Redesigning a minibinder for an ArsR family regulator

The target is an ArsR family transcriptional regulator from Desulfovibrio vulgaris.

Target sequence: MDTTTQHIEKQAQLFKALGHPSRLRMVHFLKGGARCVCELQELIGSDMSTVSRHLSVLKNAKIVKDEKKGTNVYYSLALPCLSAFLECTYDTPFRRKCCVESMGIANGNQEVEG

Starting binder sequence: GKKKKGGGFFDDDDDDLTEEDEAFIEKLDRLYDAFQDAYNNGKEEEAAKAMRELARAINERLERYARKKAS

Modelled complex:
């Protein structure tokens, strides 16, 4: 039972990060590949401080990751199957937990040893 | 006050939101409140239902962006 409860709590925190229109637009845009912060700012039309705050929220939730390539920072999805994750929750919340756990970032519930 | 969105789980201090965006966030807040209530009272099936509705709302918004990009 703790596994199901932990899964639901993790889903709620992920939905907290995804529960903003601008962050959803960023996530959708990143499905097409890594993007630099300037591209994300152009997409959203907000100032850089707002875009950076949204990216921090997504990064803290492990939905995106950043990578420095030369002088630029690029963001990409850390969720390998975001659409499958949403469909698992949409169809049945306890039936398919593979996407969340297969990411290896099942926050606080993953005690997988080396 | 005059702001409805001062205390929800999904409330983000972002002044650039449209009325449609604010309605979306309010919907998510209501669904999260239903989840939290059901979860705190041990009603796992009701909590899961609220989570499905949250996921549906989020996925529906994502699908809208996919359709707009096609045009």
């Amino acid at each position: 039972m703790d596994t199901t409860t932990q899964h639901i709590e993790k889903q709620a925190q992920l939905f907290k990060a995804l529960g903003h229109p601008s962050r959803l637009r960023m996530v959708h845009f990143l499905k097409g590949g890594a993007r630099c912060v300037c591209e994300l700012q152009e997409l959203i039309g907000s100032d850089m401080s707002t875009v950076s705050r949204h990216l921090s929220v997504l990064k803290n939730a492990k939905i995106v990751k950043d990578e420095k390539k030369g002088t630029n920072v690029y963001y990409s999805l850390a969720l390998p199957c975001l659409s499958a994750f949403l469909e698992c929750t949409y169809d049945t919340p306890f039936r398919r937990k593979c996407c969340v756990e297969s990411m290896g970032i099942a926050n606080g519930n993953q005690e997988v040893e080396g | 006050g005059k702001k409805k969105k001062g205390g929800g789980f999904f409330d983000d201090d972002d002044d650039d939101l449209t009325e449609e965006d604010e309605a979306f966030i309010e919907k998510l807040d209501r669904l999260y409140d239903a989840f939290q209530d059901a979860y705190n009272n041990g009603k796992e099936e009701e909590a899961a239902k609220a989570m499905r509705e949250l996921a549906r709302a989020i996925n529906e918004r994502l699908e809208r962006y996919a359709r707009k990009k096609a045009s």

Every structure here is computed, and every gain, loss or tie in binding is an estimate rather than a measurement.

Round 1. The binder takes three swaps: F to N at position 24, Y to E at position 39 and L to Y at position 62. The old side chains rest on the target's P21 and L24, its T5, and its L24 and H28, respectively. Do the swaps improve predicted affinity? Prediction: no, affinity drops sharply. No reliable bound arrangement emerges. Replacing two aromatic rings with polar groups may cost nonpolar contact, though no single swap can be blamed. The starting design remains the running best.

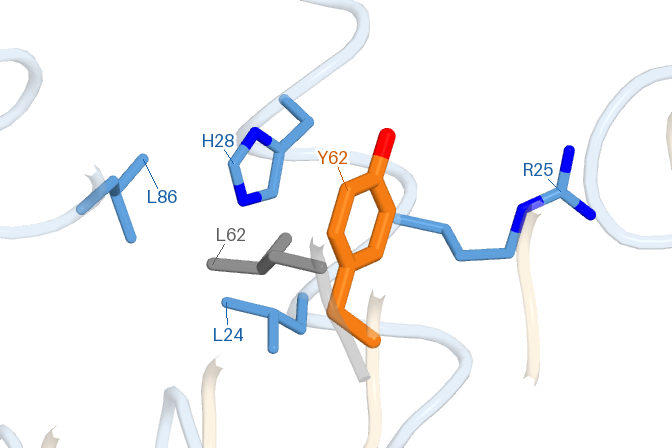
L to Y at position 62 near target L24, R25, H28 and L86, with the old side chain gray, the new one orange and target residues blue. These views use one predicted model apiece and draw its polar contacts as dashes; a bond that most other predictions lack is treated as absent in the text.

Round 2. The swaps are F to N at position 9, E to V at position 44, R to V at position 52 and L to W at position 54. In that order, the old residues touch the target's K16, graze its M1, lean on its Y90 and P93, and meet its F15. Should the binder hold on more or less avidly? Prediction: far less avidly, it seems. The model cannot place it with confidence. Tryptophan may be too bulky beside target F15, but the other swaps could matter as much.

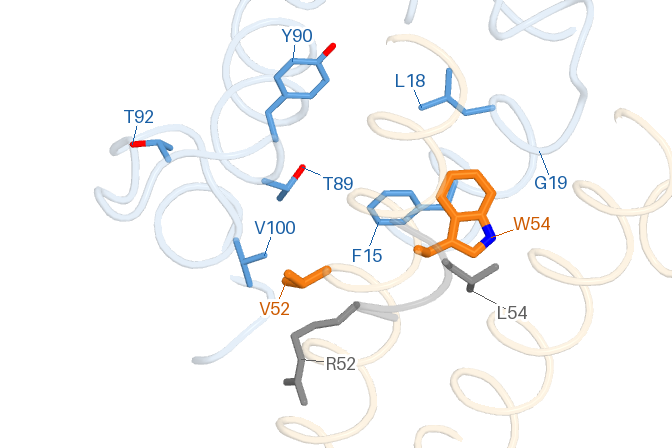
R to V at position 52 and L to W at position 54, with target F15, L18, T89 and Y90.

Round 3. Binder D21 lies against target P21, and binder L54 against target F15. Is the interaction likely to be reinforced by D to V at position 21 and L to F at position 54? Prediction: no, likely badly undermined. The docking becomes uncertain. Both swaps make hydrophobic contact look plausible, but a rigid ring may not fit where a leucine does.

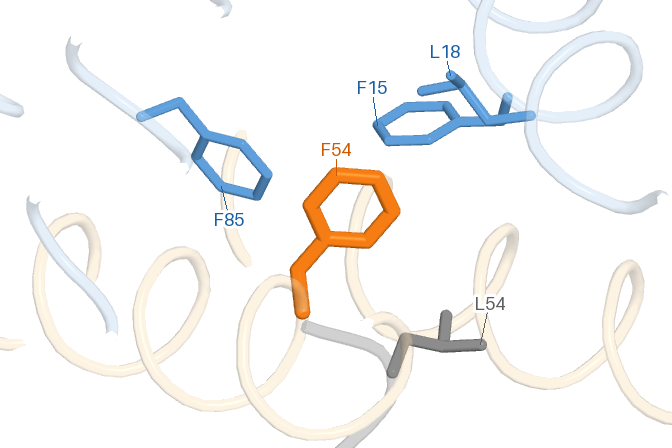
L to F at position 54, with target F15, L18 and F85.

Round 4. L to F at position 54, the binder's contact with target F15, now comes with N to E at position 59, where the asparagine touches target L86. What is the computed binding outcome? Prediction: a large reduction, with no dependable complex. Phenylalanine is common to this round and the previous one, which casts suspicion on it, although a charge beside target L86 could also be costly.

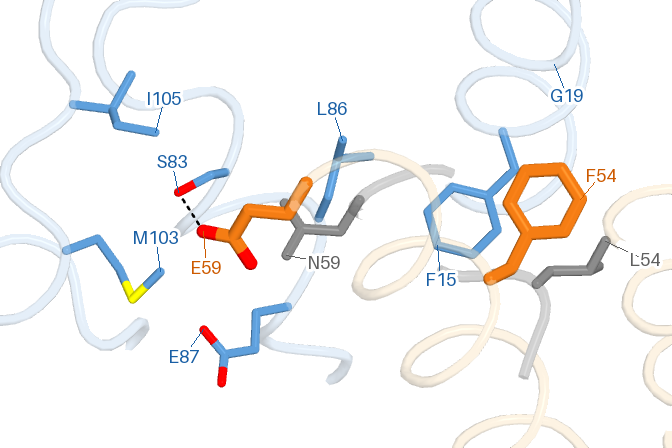
N to E at position 59 and L to F at position 54, with target F15, S83, L86 and E87.

Round 5. The binder's loop residue F9 rests on target K16, while I58, in its second helix, nestles among target F15, L18, L24 and L86. Do F to G at position 9 and I to M at position 58 raise modelled affinity? Prediction: no, affinity falls steeply. The binder finds no convincing placement. Glycine removes a side chain altogether, and flexible methionine may fill the hydrophobic hollow less snugly than branched isoleucine.

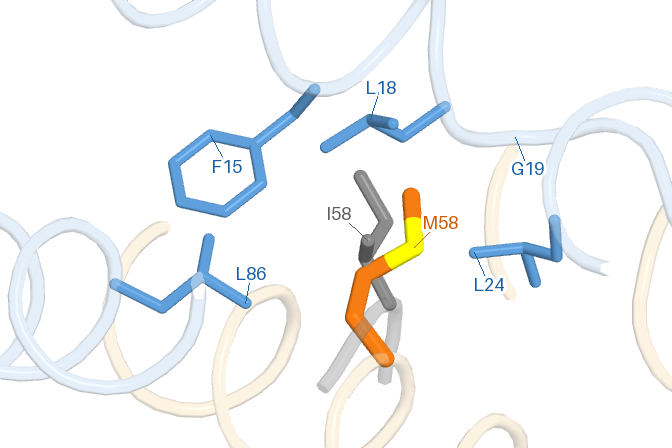
I to M at position 58, with target F15, L18, L24 and L86.

Round 6. The binder takes F to A at position 10, F to T at position 24, Y to F at position 32 and I to P at position 58. On the target, the first old residue touches F15, K16 and G19, the second P21 and L24, the third barely A12, and the fourth the hollow around L18. Is binding expected to be more or less avid? Prediction: much less avid, it seems. No trustworthy complex forms. Two large rings are gone, and proline, lacking a backbone hydrogen to donate, probably disrupts the second helix.

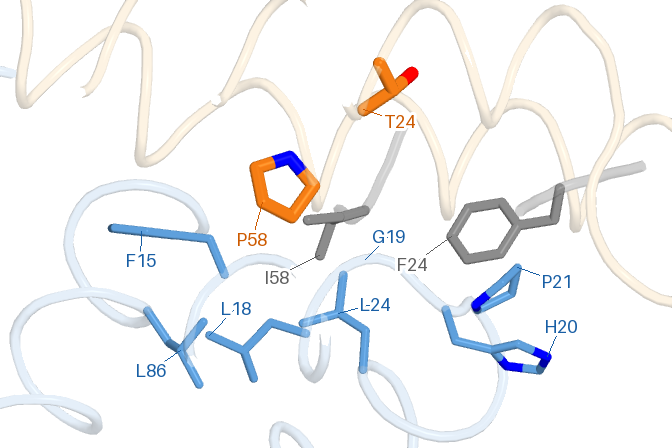
I to P at position 58 and F to T at position 24, with target F15, L18, P21, L24 and L86.

Round 7. Binder D16 brushes target S46, binder A55 sits against target F15, T89 and Y90, and binder R61 lies on target L24. Are D to E at position 16, A to S at position 55 and R to Y at position 61 likely to reinforce the interaction? Prediction: no, likely left about as is. The glutamate makes no lasting contact. The serine loses target Y90 but hydrogen-bonds to T89, and the tyrosine adds packing on target P21 and a hydrogen bond to R25. Binder D21 also pairs with target R25, while binder I58 and Y65 lose target L18 and L24, respectively. Gains and losses may cancel, and the swaps are not kept.

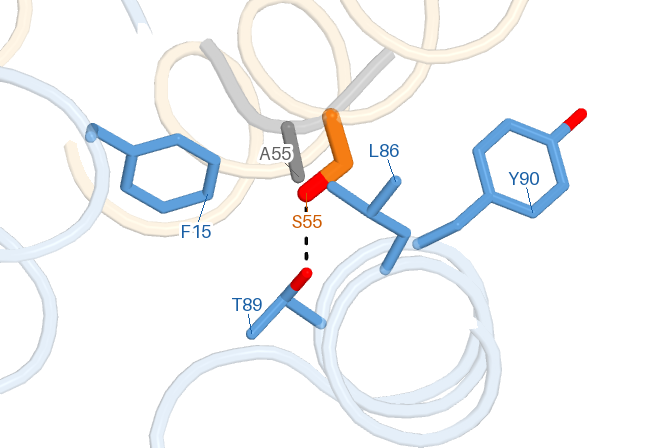
A to S at position 55, with target F15, L86, T89 and Y90.

Round 8. Two of those sites change again: A to F at position 55, facing target F15, T89 and Y90, and R to K at position 61, facing target L24. What does the model make of binding? Prediction: a reduction. The lysine keeps its contact, and the phenylalanine exchanges target Y90 for F85, but binder I58 parts from target L86. The larger ring may prop the helix away from the surface.

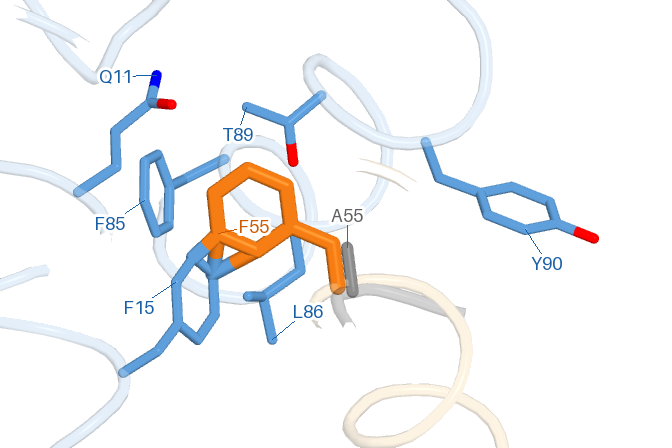
A to F at position 55, with target F15, F85, L86, T89 and Y90.

Round 9. The swaps are F to M at position 24, L to Q at position 28, R to D at position 52 and A to S at position 66. The old residues meet the target at P21 and L24, at G19, at Y90 and P93, and faintly at H28, respectively. Does predicted affinity improve? Prediction: no, it drops heavily. The binder's location becomes unclear. Its first helix gives up a ring and a leucine, plausibly weakening its hold around target G19 and P21.

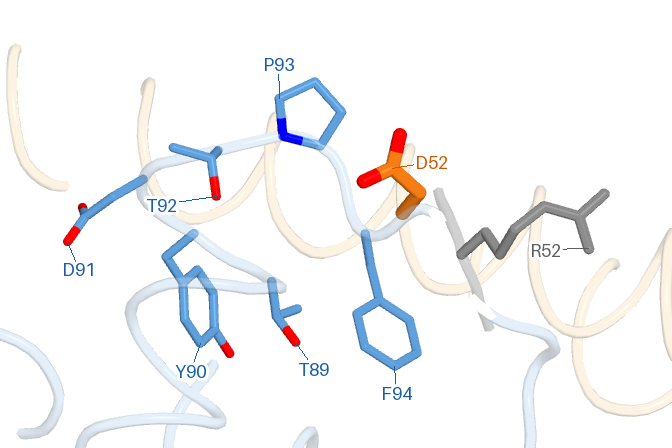
R to D at position 52, with target Y90, D91, P93 and F94.

Round 10. The binder takes Y to T at position 39, L to M at position 54, I to M at position 58 and L to R at position 62. The tyrosine touches target T5, while the other three cover a stretch including target F15, L18, L24 and H28. Should binding be more or less avid? Prediction: far less avid, it seems. With no credible docking to inspect, the cause stays open. Methionine at 58 recurs from round 5, and arginine brings charge to a largely nonpolar patch.

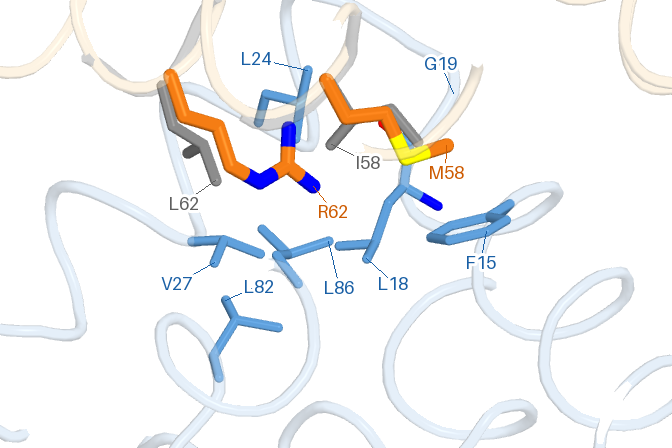
L to R at position 62 and I to M at position 58, laid onto the earlier design's pose, with target F15, L18, L24 and L86.

Round 11. Binder F24 covers target P21 and L24, and binder R56 leans on target Y90. Will F to A at position 24 and R to E at position 56 likely reinforce the interaction? Prediction: no, likely severely undermined. The model settles on no clear complex. Alanine is probably too short to replace the ring's packing, though the charge reversal may contribute.

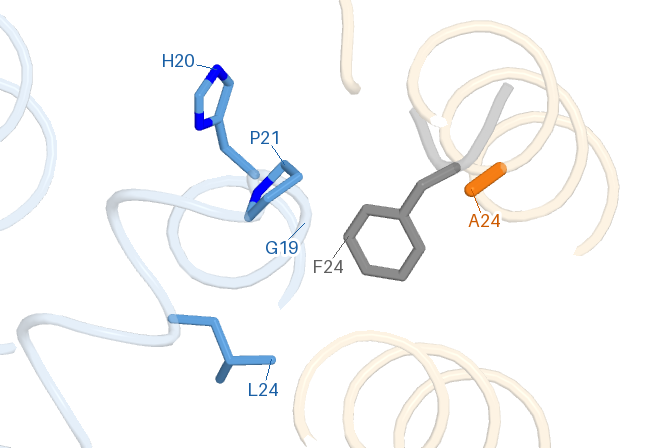
F to A at position 24, with target G19, H20, P21 and L24.

Round 12. The swaps are F to L at position 9, which touches target K16, Y to Q at position 39, which touches target T5, and A to K at position 55, which faces target F15, T89 and Y90. What is the expected effect on binding? Prediction: a large reduction. The placement is again unreliable. A long, charged lysine seems poorly suited to alanine's snug site among aromatic rings.

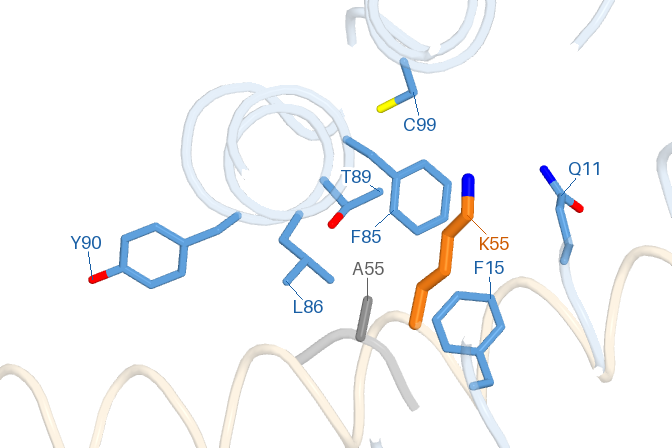
A to K at position 55, with target F15, F85, T89 and Y90.

Round 13. Binder F10 lies across target F15, K16 and G19, binder E44 grazes target M1, and binder R61 meets target L24. Do F to T at position 10, E to R at position 44 and R to H at position 61 improve computed affinity? Prediction: no, affinity falls a long way. No firm arrangement appears. Losing the loop's ring may matter here, as in round 6, but neither round isolates it. The starting design is still the running best.

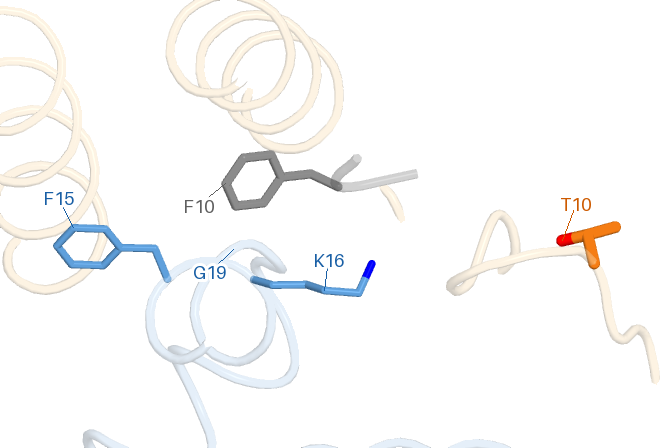
F to T at position 10, laid onto the earlier design's pose, with target F15, K16 and G19.

Round 14. The second helix takes A to M at position 48, M to L at position 51, N to L at position 59 and R to W at position 61. The old residues touch, in turn, the target's F94; its I8, Q11, A12 and F15; its L86; and its L24. Should the binder hold on more or less avidly? Prediction: more avidly, it seems. Binder M48 only skims target Y90 and D91, while L51 meets target Q11, F15 and Y90. Binder L59 rests on target S83 and L86, and W61 spreads over target P21, L24 and R25. Binder D15 gains a hydrogen bond to target S46 and D21 a salt bridge to target R25, although binder L62 and Y65 slip off target H28 and L24, respectively. Broader hydrophobic coverage probably helps, with the credit shared. All four swaps enter the running best.

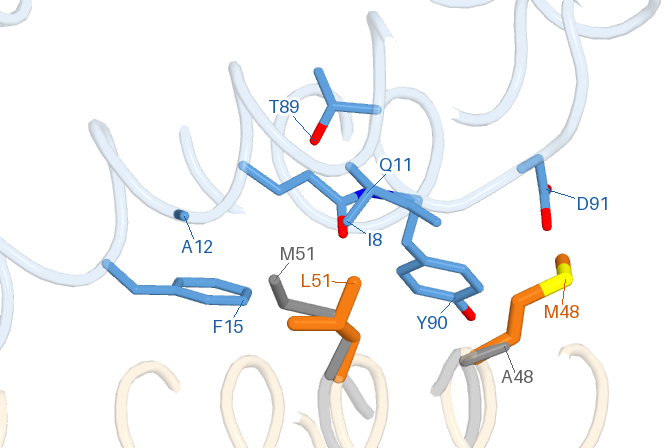
M to L at position 51 and A to M at position 48, with target Q11, F15, Y90 and D91.

Round 15. In that design, binder I25 touches target P21, L54 touches target F15, and A55 touches target F15 and L86. Is the interaction likely to be reinforced by I to F at position 25, L to V at position 54 and A to I at position 55? Prediction: no, likely greatly undermined. The binder has no assured position. Valine shortens the reach toward target F15, and isoleucine may crowd position 55, echoing the larger residues tried there. The round 14 design stands.

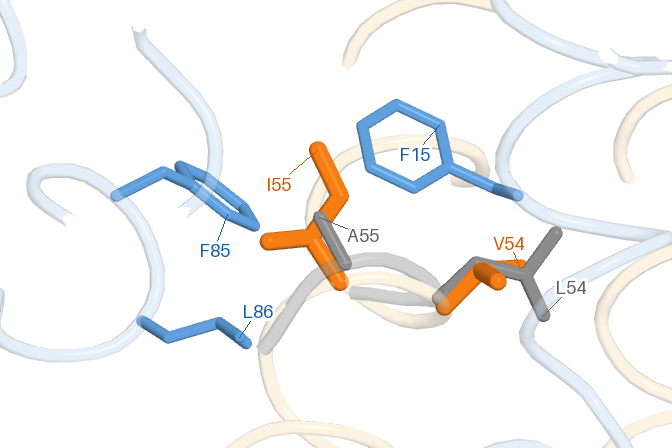
A to I at position 55 and L to V at position 54, with target F15, F85 and L86.

Round 16. Binder E19 has no lasting contact with the target, whereas L54 lies on target F15. What is the modelled outcome of E to D at position 19 and L to M at position 54? Prediction: an improvement. The aspartate also stays clear of the target, and the methionine keeps the same partner, but the binder shifts. Its F24 gains target G19 and H20, and its I25 gains H20. Meanwhile binder F10 leaves target F15 and G19, and binder D12 loses a salt bridge to target R53. The swapped residues' own contacts do not explain the gain. Pliable methionine may let the helices reseat, in which case round 10's drop would reflect its companions there. Both swaps join the running best.

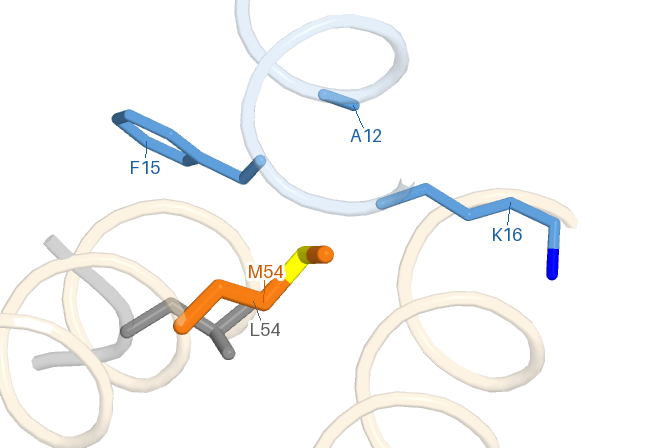
L to M at position 54, with target A12, F15 and K16.

Round 17. The swaps are G to R at position 6, F to T at position 24 and Y to I at position 65. The glycine makes no regular contact, the phenylalanine spans target G19, H20, P21 and L24, and the tyrosine meets target R25 and H28. Does predicted affinity improve? Prediction: no, it drops sharply. Neither the arginine nor the threonine holds onto the target, and the isoleucine moves to target P21, L24 and R25. The binder shifts, pulling its I25 off target H20 and P21 and its D15 off target S46. This suggests that the ring at 24 anchors the first helix. The running best is unchanged.

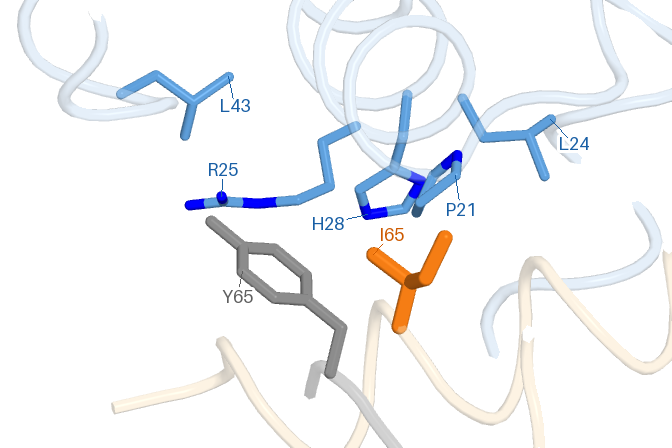
Y to I at position 65, with target P21, L24, R25 and H28.

Round 18. Binder D15 hydrogen-bonds to target S22, S46 and H54. Binder E44 hydrogen-bonds to target T5 near the like-charged D2, and binder L62 touches target L24. After D to E at position 15, E to L at position 44 and L to Y at position 62, should binding be more or less avid? Prediction: more avid, it seems. The longer glutamate keeps its bonds to target S22 and H54 and packs against T50 and H54. The leucine rests on target T5, removing a likely repulsion. The tyrosine lies against target H28 and L86 and hydrogen-bonds to H28 and K31. In the binder's loop, D12 regains target R53, and D14 meets target S46 and the backbone of D47. Any of these may help, and round 1's tyrosine may have suffered from its different context. All three swaps pass into the running best.

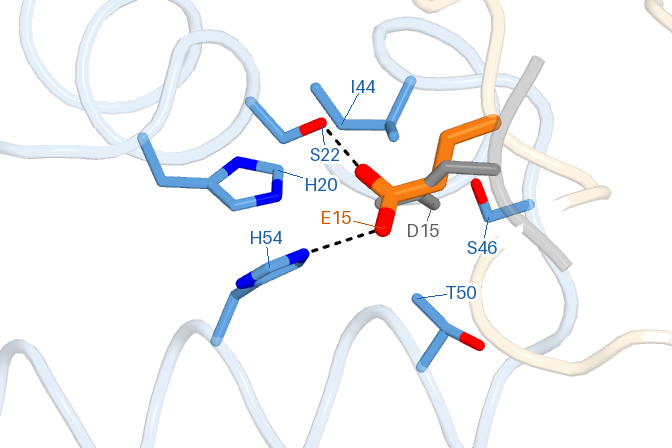
D to E at position 15, with target S22, S46, T50 and H54.

Round 19. Binder F24 spans target G19, H20, P21 and L24, and binder Y39 rests on target I8 and E9. Are F to V at position 24 and Y to L at position 39 likely to reinforce the interaction? Prediction: no, likely deeply undermined. The leucine reaches target T5 and E9, but the valine loses its hold. As the binder shifts, its W61 gains target G19 and H20, while I25 leaves target H20 and P21 and I58 leaves target L24. The resemblance to round 17 points to the missing ring at 24. Neither swap is kept.

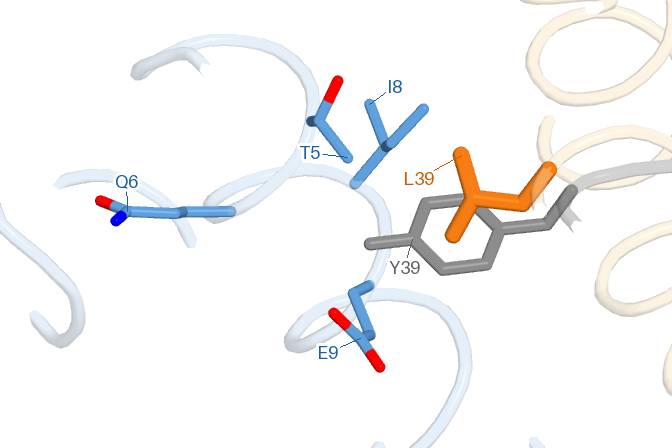
Y to L at position 39, with target T5, Q6, I8 and E9.

The best design overall comes from round 18 and includes the swaps of rounds 14 and 16. It is predicted to bind far better than the start, with a confidently modelled interface.

Final binder sequence: GKKKKGGGFFDDDDEDLTDEDEAFIEKLDRLYDAFQDAYNNGKLEEAMKALREMARAILEWYERYARKKAS

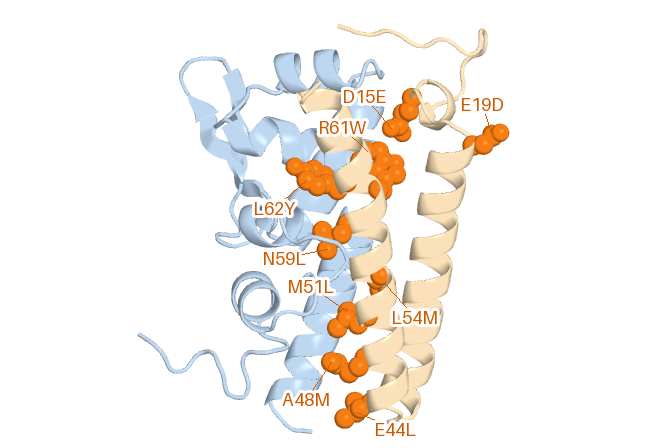
The final complex, with the target pale blue, the binder pale orange and the side chains that differ from the start as orange spheres.

The predictions favor a hydrophobic core covering the target's F15, L18, P21, L24 and L86. On the binder, that means phenylalanine at 24, isoleucine at 58, a small residue at 55, flexible methionine at 54 and leucines at 51 and 59. Broad rings suit the edges: W61 over target P21, L24 and R25, Y62 by target H28 and K31, and F35 and Y39 along target I8 and E9. The favored design also places an uncharged residue at 44 and acidic loop residues against target S22, R53 and H54.

The predictions disfavor designs that replace binder F24, Y39 or I58, put a large side chain at 55, or put a ring at 54. Because every swap comes with others, these are patterns across rounds rather than isolated effects.